Biochemist: This site mixes lysines, acidic residues and nonpolar side chains, many of them in loops. How does an antibody cover the greasy parts without stranding a charge or meeting one of its own sign? The target is a cell-cycle regulation HIT-like protein from Candidatus Kinetoplastibacterium.

The target sequence: MNDDCIFCKIIKKDLPAKIVFEDKEFIVFCDKNPIAKLHLLLVTRTHIESLQNISNNDSEWLGRMISIIPKLAIDNGCKDGFRIVSNAGINSGQEVPHLHFHILGGRDLHRKML

The starting antibody Fv: VH: QVQLVQSGAEVKKPGSSVKVSCKASGYTFTSYLMHWVRQAPGQGLEWIGYILPYNGQTEYNQKFKDKATITADESTNTAYMELSSLRSEDTAVYYCARLSTDRSYWGQGTLVTVSS VL: DIQMTQSPSTLSASVGDRVTITCSASSSVSYVHWYQQKPGKAPKLLIYTTDDLQSGVPARFSGSGSGTEFTLTISSLQPDDFATYYCHQDYGYDYTFGQGTKVEVK

Here is the predicted structure of the unmutated complex.
Amino acid sequence: MNDDCIFCKIIKKDLPAKIVFEDKEFIVFCDKNPIAKLHLLLVTRTHIESLQNISNNDSEWLGRMISIIPKLAIDNGCKDGFRIVSNAGINSGQEVPHLHFHILGGRDLHRKML
Amino acid sequence: QVQLVQSGAEVKKPGSSVKVSCKASGYTFTSYLMHWVRQAPGQGLEWIGYILPYNGQTEYNQKFKDKATITADESTNTAYMELSSLRSEDTAVYYCARLSTDRSYWGQGTLVTVSS
Amino acid sequence: DIQMTQSPSTLSASVGDRVTITCSASSSVSYVHWYQQKPGKAPKLLIYTTDDLQSGVPARFSGSGSGTEFTLTISSLQPDDFATYYCHQDYGYDYTFGQGTKVEVK
């Protein structure tokens, strides 16, 4: 845990968030400034800065992480499609240096990838 | 060192109100939720609500939504909880607390006694 | 709202006894926390996220469970352990405590 990290503070319940799902490995909450009808953040409970810090040794828990997404999206009204995005490093526009996936969905979601 | 120091005990009549204070030190007051929890005599702990002092965001247990009003003063690092329309059932010890998943810090408690 | 129900409400025990306290959640939660409270004192966090001991908590305390059923165990009760114990959950926006289990001298 990193006391200066906003996501670490949300994980510890030191800051408020609209939490949708949590377990011992991951937490999912609503983005405070959504860019789509559904905009969730799937966050590792362990402070890992980005996918830049991942190796082949992490494949099992990464698989578990990705496996959560379909049910979350479907349960939140996005059975007809959703997008996942992870920004890794400053050149991708990553603002919070704590590994997370954006889960985006809704009929107004932009069709182009960027 | 994190410390939460509460105002002293209060004796109140039914129908009146009371405002309990909680002065925080040893951490960045605005960056952490401050919770209020009560404990009636011989009873368990009940969560009342919280405030994020940075922006005044509050959440309340539905039971206390019309009873308690939680505020914070950033300039004095002090959180407040006001209880309105007091009844004898509101007699309890009231705690402020910082409730992190892996640590907690509690004030010493403020006894509010409501008697006619 | 997730209700937390503890069992038993009161437990009489002697020093050296193994003590087990249970906490049942009205719907599934990923973990619970355990607090100890002595008369006239604020609660003290003992165990967080089901089985992680807080710093300074003796190893005789342990926690376990998943889903809707959780336990706090004291392997060999000591004089300092006579107190009231609360389970607590903070899932989502719902912050609830169990009603408490008082552990008292037999």
């Amino acid at each position: 845990m990193n006391d200066d990290c906003i996501f670490c503070k949300i994980i510890k319940k030191d800051l408020p968030a609209k939490i949708v799902f949590e377990d011992k490995e991951f937490i999912v909450f609503c983005d405070k400034n959504p860019i789509a009808k559904l905009h969730l953040l799937l966050v590792t409970r362990t402070h890992i800065e980005s996918l830049q810090n991942i190796s082949n040794n992490d494949s099992e828990w990464l698989g578990r992480m990705i496996s959560i997404i379909p049910k979350l999206a479907i349960d939140n009204g996005c059975k007809d499609g959703f997008r996942i995005v992870s920004n890794a490093g400053i050149n991708s526009g990553q603002e919070v240096p704590h590994l997370h996936f954006h889960i985006l969905g809704g009929r107004d979601l932009h069709r182009k990838m960027l | 060192q994190v410390q939460l120091v509460q105002s002293g005990a209060e004796v109140k009549k039914p129908g009146s109100s009371v405002k309990v204070s909680c002065k925080a030190s040893g951490y960045t007051f605005t960056s952490y939720l401050m919770h209020w929890v009560r404990q009636a005599p011989g009873q368990g702990l009940e969560w009342i609500g919280y405030i994020l002092p940075y922006n005044g965001q509050t959440e309340y247990n539905q039971k206390f939504k019309d009873k308690a009003t939680i505020t914070a003063d950033e300039s004095t690092n002090t959180a407040y909880m006001e209880l309105s329309s007091l009844r004898s059932e509101d007699t309890a010890v009231y705690y402020c607390a910082r409730l992190s998943t892996d640590r907690s810090y509690w004030g010493q408690g403020t006894l509010v006694t409501v008697s006619s | 709202d997730i209700q937390m129900t503890q069992s038993p409400s009161t437990l009489s025990a002697s020093v050296g006894d193994r003590v087990t306290i249970t906490c049942s959640a009205s719907s599934s939660v990923s973990y619970v926390h355990w607090y100890q409270q002595k008369p006239g004192k604020a609660p003290k966090l003992l165990i967080y996220t089901t089985d992680d001991l807080q710093s300074g908590v003796p190893a005789r305390f342990s926690g376990s469970g998943s889903g809707t059923e959780f336990t706090l165990t004291i392997s060999s009760l000591q004089p300092d352990d006579f107190a009231t114990y609360y389970c607590h959950q903070d899932y989502g926006y719902d912050y609830t405590f169990g009603q408490g289990t008082k552990v008292e001298v037999k």

Structural biologist: Every structure and shift in binding here is computed, with no measurement to confirm it. Numbering runs sequentially along each chain.

Biochemist: Take heavy-chain L to F at position 52 and light-chain Y to D at position 95. The leucine rests on target L15 and P16, and the tyrosine grazes target K13. Should this raise or lower affinity?

Structural biologist: It is expected to lower it, so the starting design remains the current lead. Heavy-chain F52 keeps both partners, but heavy-chain Y50 leaves target P16, and light-chain D95 makes no lasting contact. Crowding by the ring or the new charge may be responsible.

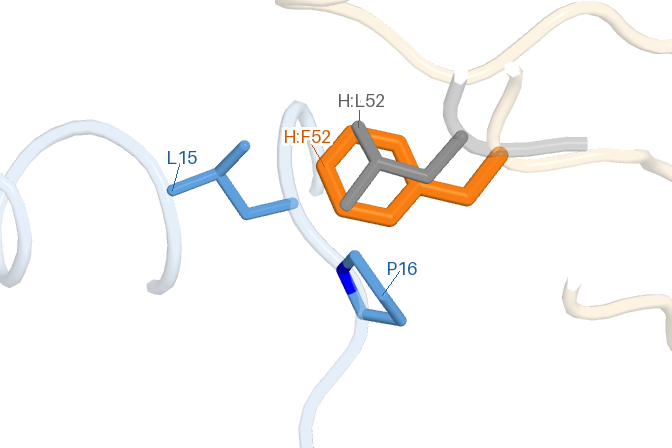
Heavy-chain L to F at position 52, with the old side chain gray, the new one orange, and target L15 and P16 blue. In every panel, a dashed line is a polar contact in that particular model; the discussion ignores those that don't recur across predictions.

Biochemist: Is the binder improved by heavy-chain S to G at position 31 and light-chain Y to L at position 31? The serine brushes target K9, D14 and L15, while the tyrosine lies against target E22 and hydrogen-bonds to it.

Structural biologist: The prediction says so, and both changes carry forward. The glycine's contacts stay faint, while the leucine settles against target D23 and K24. A smaller side chain may fit that loop better, though either change could explain the gain.

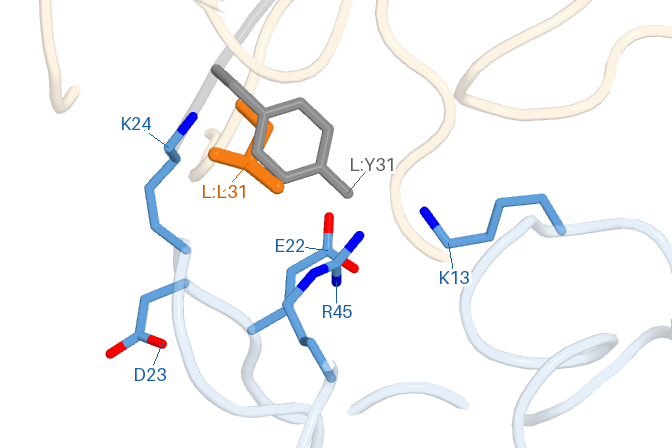
Light-chain Y to L at position 31, with target E22, D23 and K24.

Biochemist: Could heavy-chain Y to L at position 27 and light-chain G to L at position 92 weaken the interaction? The tyrosine has no stable contact, and the glycine just reaches target I19.

Structural biologist: Yes, weakening is predicted. Light-chain L92 packs against target I19 and makes a backbone hydrogen bond to target E22, but light-chain Y91 loses its bond to the target V20 backbone. The added bulk may rearrange the binder's loop.

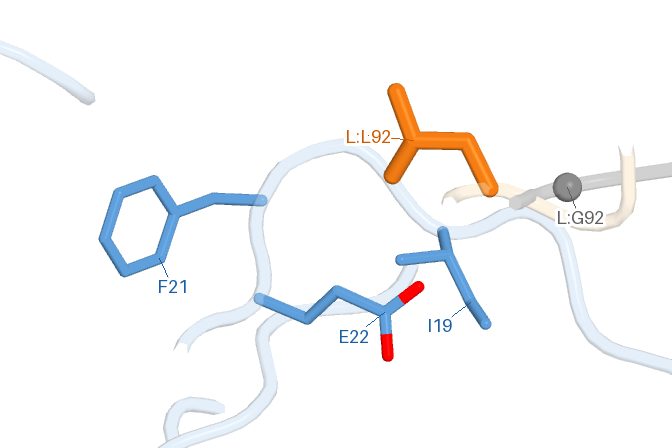
Light-chain G to L at position 92, with target I19, F21 and E22.

Biochemist: What would you expect from heavy-chain G to Y at position 26 and D to Y at position 102? Only the aspartate engages the target, through a salt bridge to K12.

Structural biologist: Expect weaker binding. Heavy-chain Y102 leans on target M1 and K12, which probably doesn't repay the lost charge pairing.

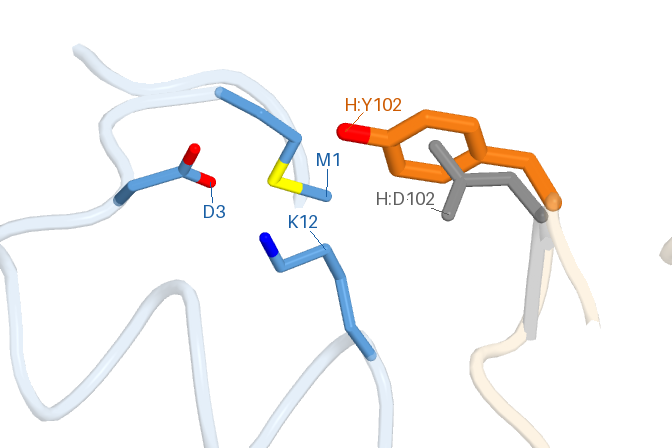
Heavy-chain D to Y at position 102, with target M1, D3 and K12.

Biochemist: Would heavy-chain G to W at position 31 with light-chain L to E at position 31 beat the current lead? The glycine skims target K9, D14 and L15, and the leucine contacts target D23 and K24.

Structural biologist: No, the current lead is predicted to bind far better. The tryptophan makes only glancing contacts, and the glutamate sits near target E22, suggesting repulsion.

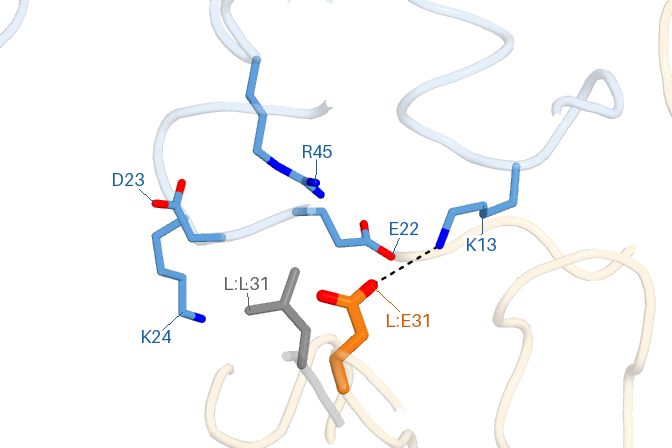
Light-chain L to E at position 31, with target E22, D23 and K24.

Biochemist: Consider heavy-chain L to I at position 52 and D to Q at position 102, plus light-chain L to R at position 31. Their present target partners are, respectively, L15 and P16, K12, and D23 and K24. Enhancing or reducing?

Structural biologist: Expected to reduce affinity sharply. No reliable bound arrangement emerges, so contacts can't tell us why.

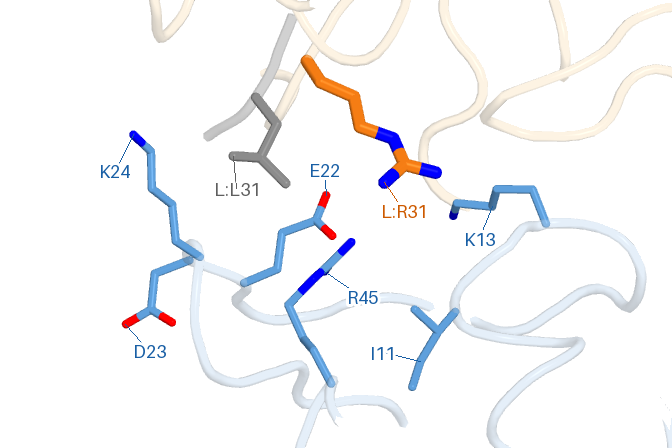
Light-chain L to R at position 31, with target E22, K24 and R45.

Biochemist: Do heavy-chain Y to K at position 32 and light-chain D to Q at position 51 help? The tyrosine lies against target K9 and D14, and the aspartate forms a salt bridge with target K24.

Structural biologist: Apparently not, as modelled binding worsens greatly. The new lysine keeps only target D14, the glutamine merely touches target K24, and heavy-chain D102 loses its salt bridge. A positive charge may be a poor substitute for a ring beside target K9.

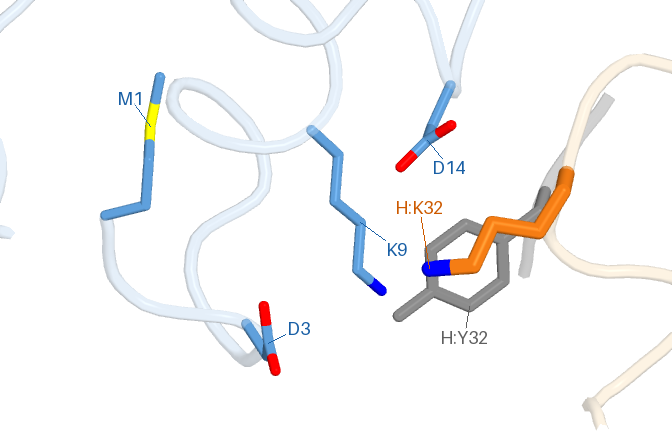
Heavy-chain Y to K at position 32, with target K9 and D14.

Biochemist: Could heavy-chain Y to F at position 32, R to Q at position 98 and L to I at position 99 loosen the complex? The tyrosine covers target K9 and D14, the arginine grazes D14, and the leucine brushes target K12 and K13.

Structural biologist: Yes, computed binding weakens. The phenylalanine and isoleucine preserve their contacts, the glutamine loses a faint one, and heavy-chain R103 gains a salt bridge to target D14. These contacts don't readily explain the decline.

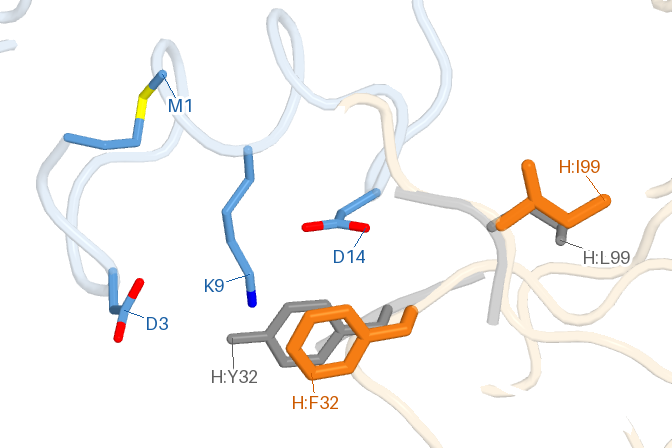
Heavy-chain Y to F at position 32 and L to I at position 99, with target K9 and D14.

Biochemist: What should follow from heavy-chain G to S at position 26, with light-chain S to N at position 30 and T to N at position 49? The glycine has no regular partner, the serine hydrogen-bonds to the target E22 backbone, and the threonine's backbone bonds to target K24.

Structural biologist: Expect roughly unchanged binding, so the current lead stays. Both hydrogen bonds survive, plausibly because asparagine can donate one as serine does, and the other needs only the binder's backbone.

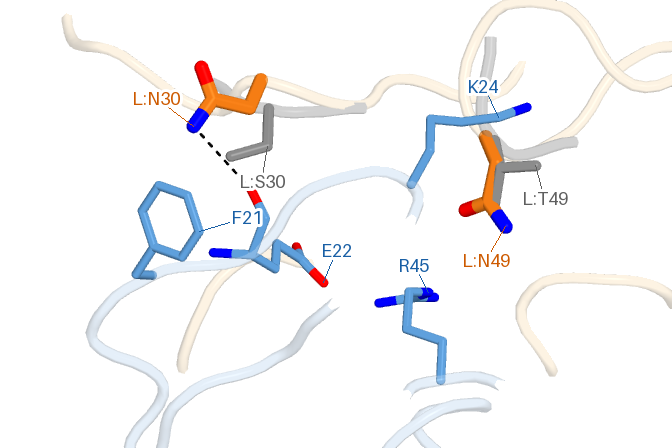
Light-chain S to N at position 30 and T to N at position 49, with target E22 and K24.

Biochemist: Would you prefer light-chain D to Y at position 51, Y to F at position 91 and Y to E at position 95? In that order, the old residues pair with target K24, bond to the target V20 backbone while touching E22, and graze target K13.

Structural biologist: No, the current lead is predicted to bind better. Light-chain F91 spreads over target I19 through E22, but light-chain E95 finds no partner. Target K24 meets a ring, losing that salt bridge and its bond to the light-chain T49 backbone. Those losses may outweigh the new packing.

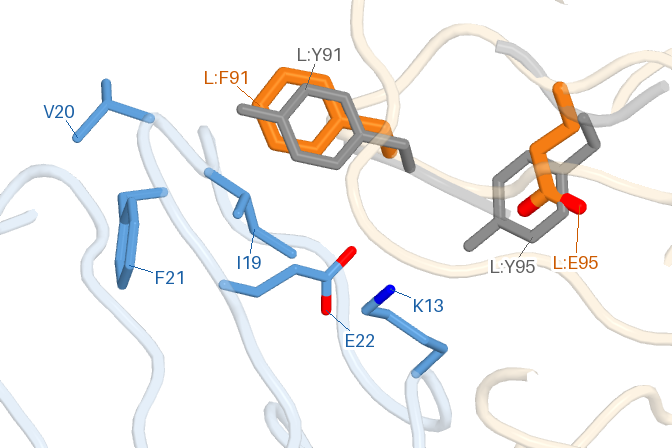
Light-chain Y to F at position 91 and Y to E at position 95, with target K13 and I19 through E22.

Biochemist: Which way should affinity move with heavy-chain Y to K at position 32 and L to Y at position 33? The tyrosine contacts target K9 and D14. The leucine nestles against target D14, L15 and P16, bonding backbone to backbone with D14.

Structural biologist: It is expected to fall steeply. The complex is too uncertain to read contacts from, though a larger residue might disrupt that close backbone pairing.

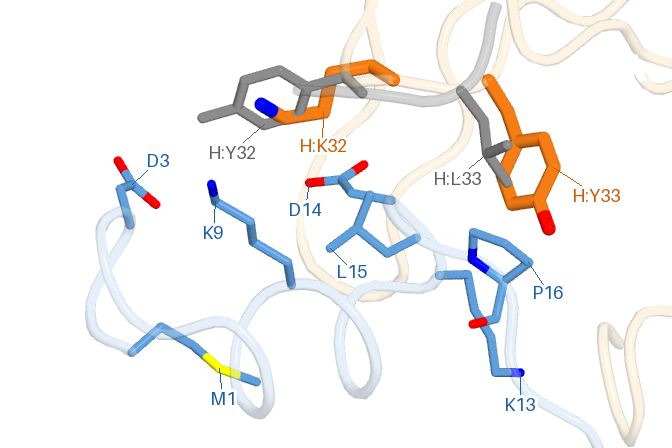
Heavy-chain Y to K at position 32 and L to Y at position 33, with target K9, D14, L15 and P16.

Biochemist: Is the design improved by heavy-chain L to A at position 52 and S to A at position 104? The leucine covers target L15 and P16, and the serine has no persistent contact.

Structural biologist: It appears not, since predicted binding worsens. Heavy-chain A52 scarcely reaches target P16, and heavy-chain Y32 and L33 both lose some packing. Alanine is probably too short for this nonpolar patch.

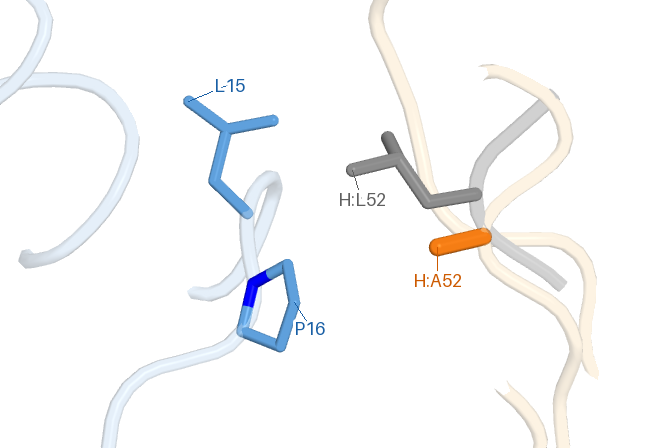
Heavy-chain L to A at position 52, with target L15 and P16.

Biochemist: Could heavy-chain Y to H at position 27 and light-chain Y to R at position 91 weaken things? Only the latter tyrosine engages the target, at the V20 backbone and E22.

Structural biologist: Unlikely. Computed binding stays similar, and the current lead stands. Light-chain R91 retains the hydrogen bond to target V20. Heavy-chain R98 gains a salt bridge to target D14 while light-chain Y93 loses its bond to target K18, so the effects may cancel.

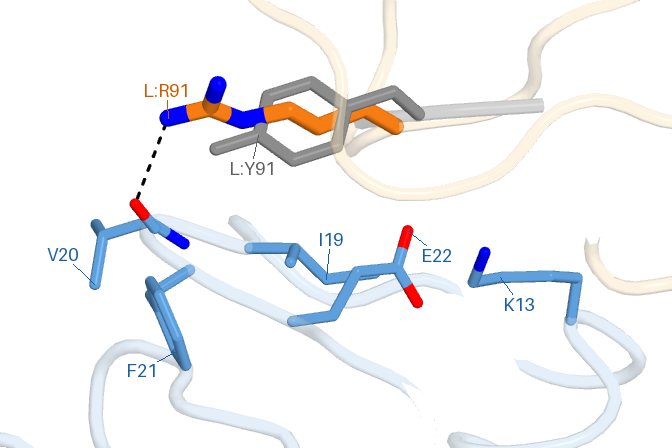
Light-chain Y to R at position 91, with target V20 and E22.

Biochemist: What do you expect from light-chain Y to F at position 91 and Y to D at position 93? The first tyrosine meets target V20 and E22. The second rests on target A17 and K18, bonding to the K18 backbone.

Structural biologist: Expect stronger binding, and this becomes the current lead. Light-chain F91 trades its hydrogen bond for packing across target I19, V20, F21 and E22, while light-chain D93 has no stable contact. The plain ring may suit this largely nonpolar stretch, but it also appeared in a losing design, so its companions evidently matter.

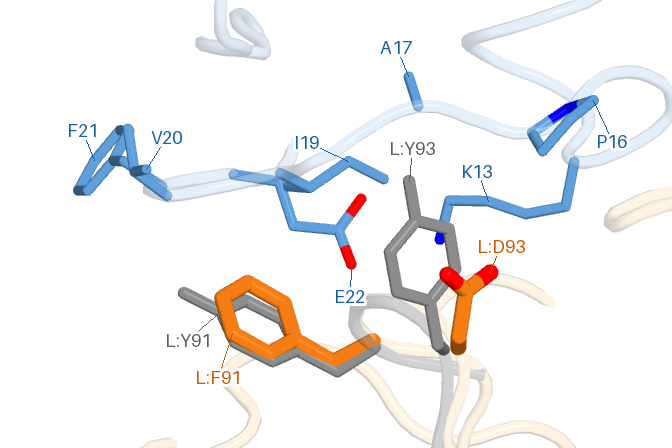
Light-chain Y to F at position 91 and Y to D at position 93, with target A17 and I19 through E22.

Biochemist: Would heavy-chain L to A at position 52 with light-chain F to H at position 91 be preferred? The leucine sits on target L15 and P16, the phenylalanine on target I19 through E22.

Structural biologist: No, modelled binding favors the current lead. The alanine loses contact, and the histidine offers just a hydrogen bond to target E22. Uncovering both nonpolar patches is the likely cost.

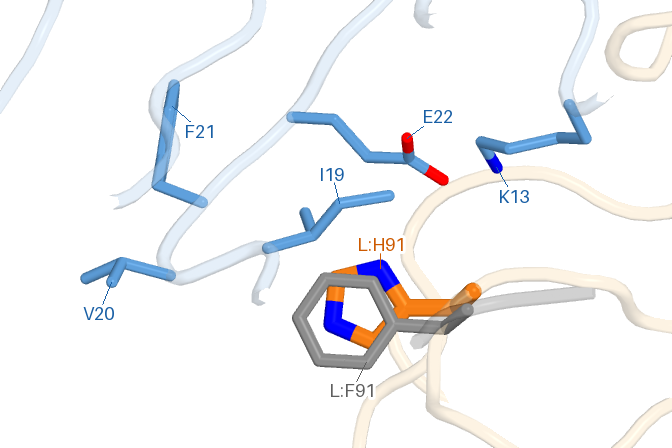
Light-chain F to H at position 91, with target I19 through E22.

Biochemist: Should heavy-chain Y to A at position 32 and light-chain D to G at position 51 enhance or reduce affinity? The tyrosine touches target K9 and D14, and the aspartate pairs with target K24.

Structural biologist: A reduction is expected. The alanine keeps only target D14, the glycine releases target K24, and heavy-chain D102 loses its salt bridge to target K12. Both replacements may be too small to hold the target's lysines.

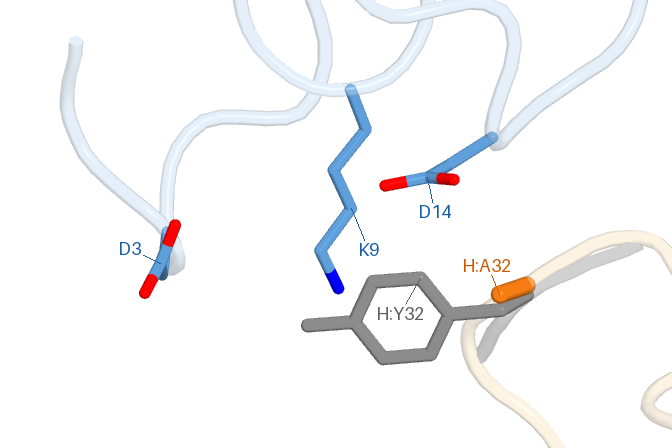
Heavy-chain Y to A at position 32, with target D3, K9 and D14.

Biochemist: Is the binder improved by heavy-chain R to G at position 103, with light-chain V to P at position 29 and D to N at position 51? The arginine sits near target K12, the valine has no lasting contact, and the aspartate pairs with target K24.

Structural biologist: It appears so in the prediction, and all three carry forward. Heavy-chain G103 makes no stable contact, while heavy-chain D102 adds packing against target K12. The proline grazes target E22, and the asparagine hydrogen-bonds to target K24. Relieving repulsion near K12 may help, though no change is isolated.

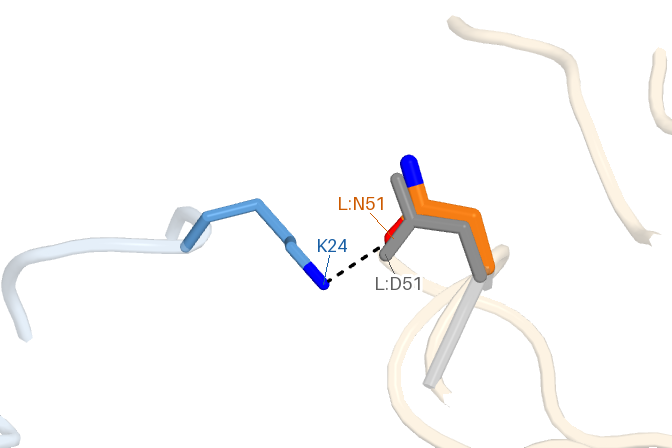
Light-chain D to N at position 51, with target K24.

Biochemist: Which design is best overall?

Structural biologist: That one, with predicted binding far better than at the start. Its new residues are heavy-chain G31 and G103, and light-chain P29, L31, N51, F91 and D93.

Its sequence: VH: QVQLVQSGAEVKKPGSSVKVSCKASGYTFTGYLMHWVRQAPGQGLEWIGYILPYNGQTEYNQKFKDKATITADESTNTAYMELSSLRSEDTAVYYCARLSTDGSYWGQGTLVTVSS VL: DIQMTQSPSTLSASVGDRVTITCSASSSPSLVHWYQQKPGKAPKLLIYTTNDLQSGVPARFSGSGSGTEFTLTISSLQPDDFATYYCHQDFGDDYTFGQGTKVEVK

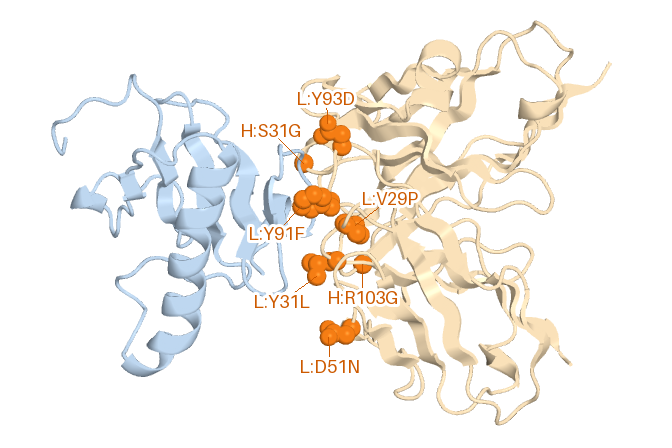
The final complex, with the target pale blue, the binder pale orange, and side chains that differ from the start as orange spheres.

Biochemist: So what does this target want from a binder?

Structural biologist: The final interface is modelled confidently, though the changes came in groups, so individual preferences are inferences. The predictions favor nonpolar cover in two places: heavy-chain L33 and L52 over target L15 and P16, and light-chain F91 across target I19 through E22. They also favor heavy-chain Y32 against target K9 and D14, and light-chain L31 along target E22 through K24.

Around these, the target's charges want polar partners. Heavy-chain D102 pairs with target K12, light-chain D90 with target K13, and light-chain D52 with target K24, where neutral light-chain N51 adds a hydrogen bond. Heavy-chain S100 bonds to target D14, while heavy-chain L33 and T101 pair with the target's backbone.

The predictions argue against losing the ring at heavy-chain position 32, shrinking heavy-chain L52, removing the acid at heavy-chain position 102, enlarging light-chain G92, or making light-chain position 95 acidic. They favor keeping like charges away from target K12 and, at light-chain position 31, from target E22.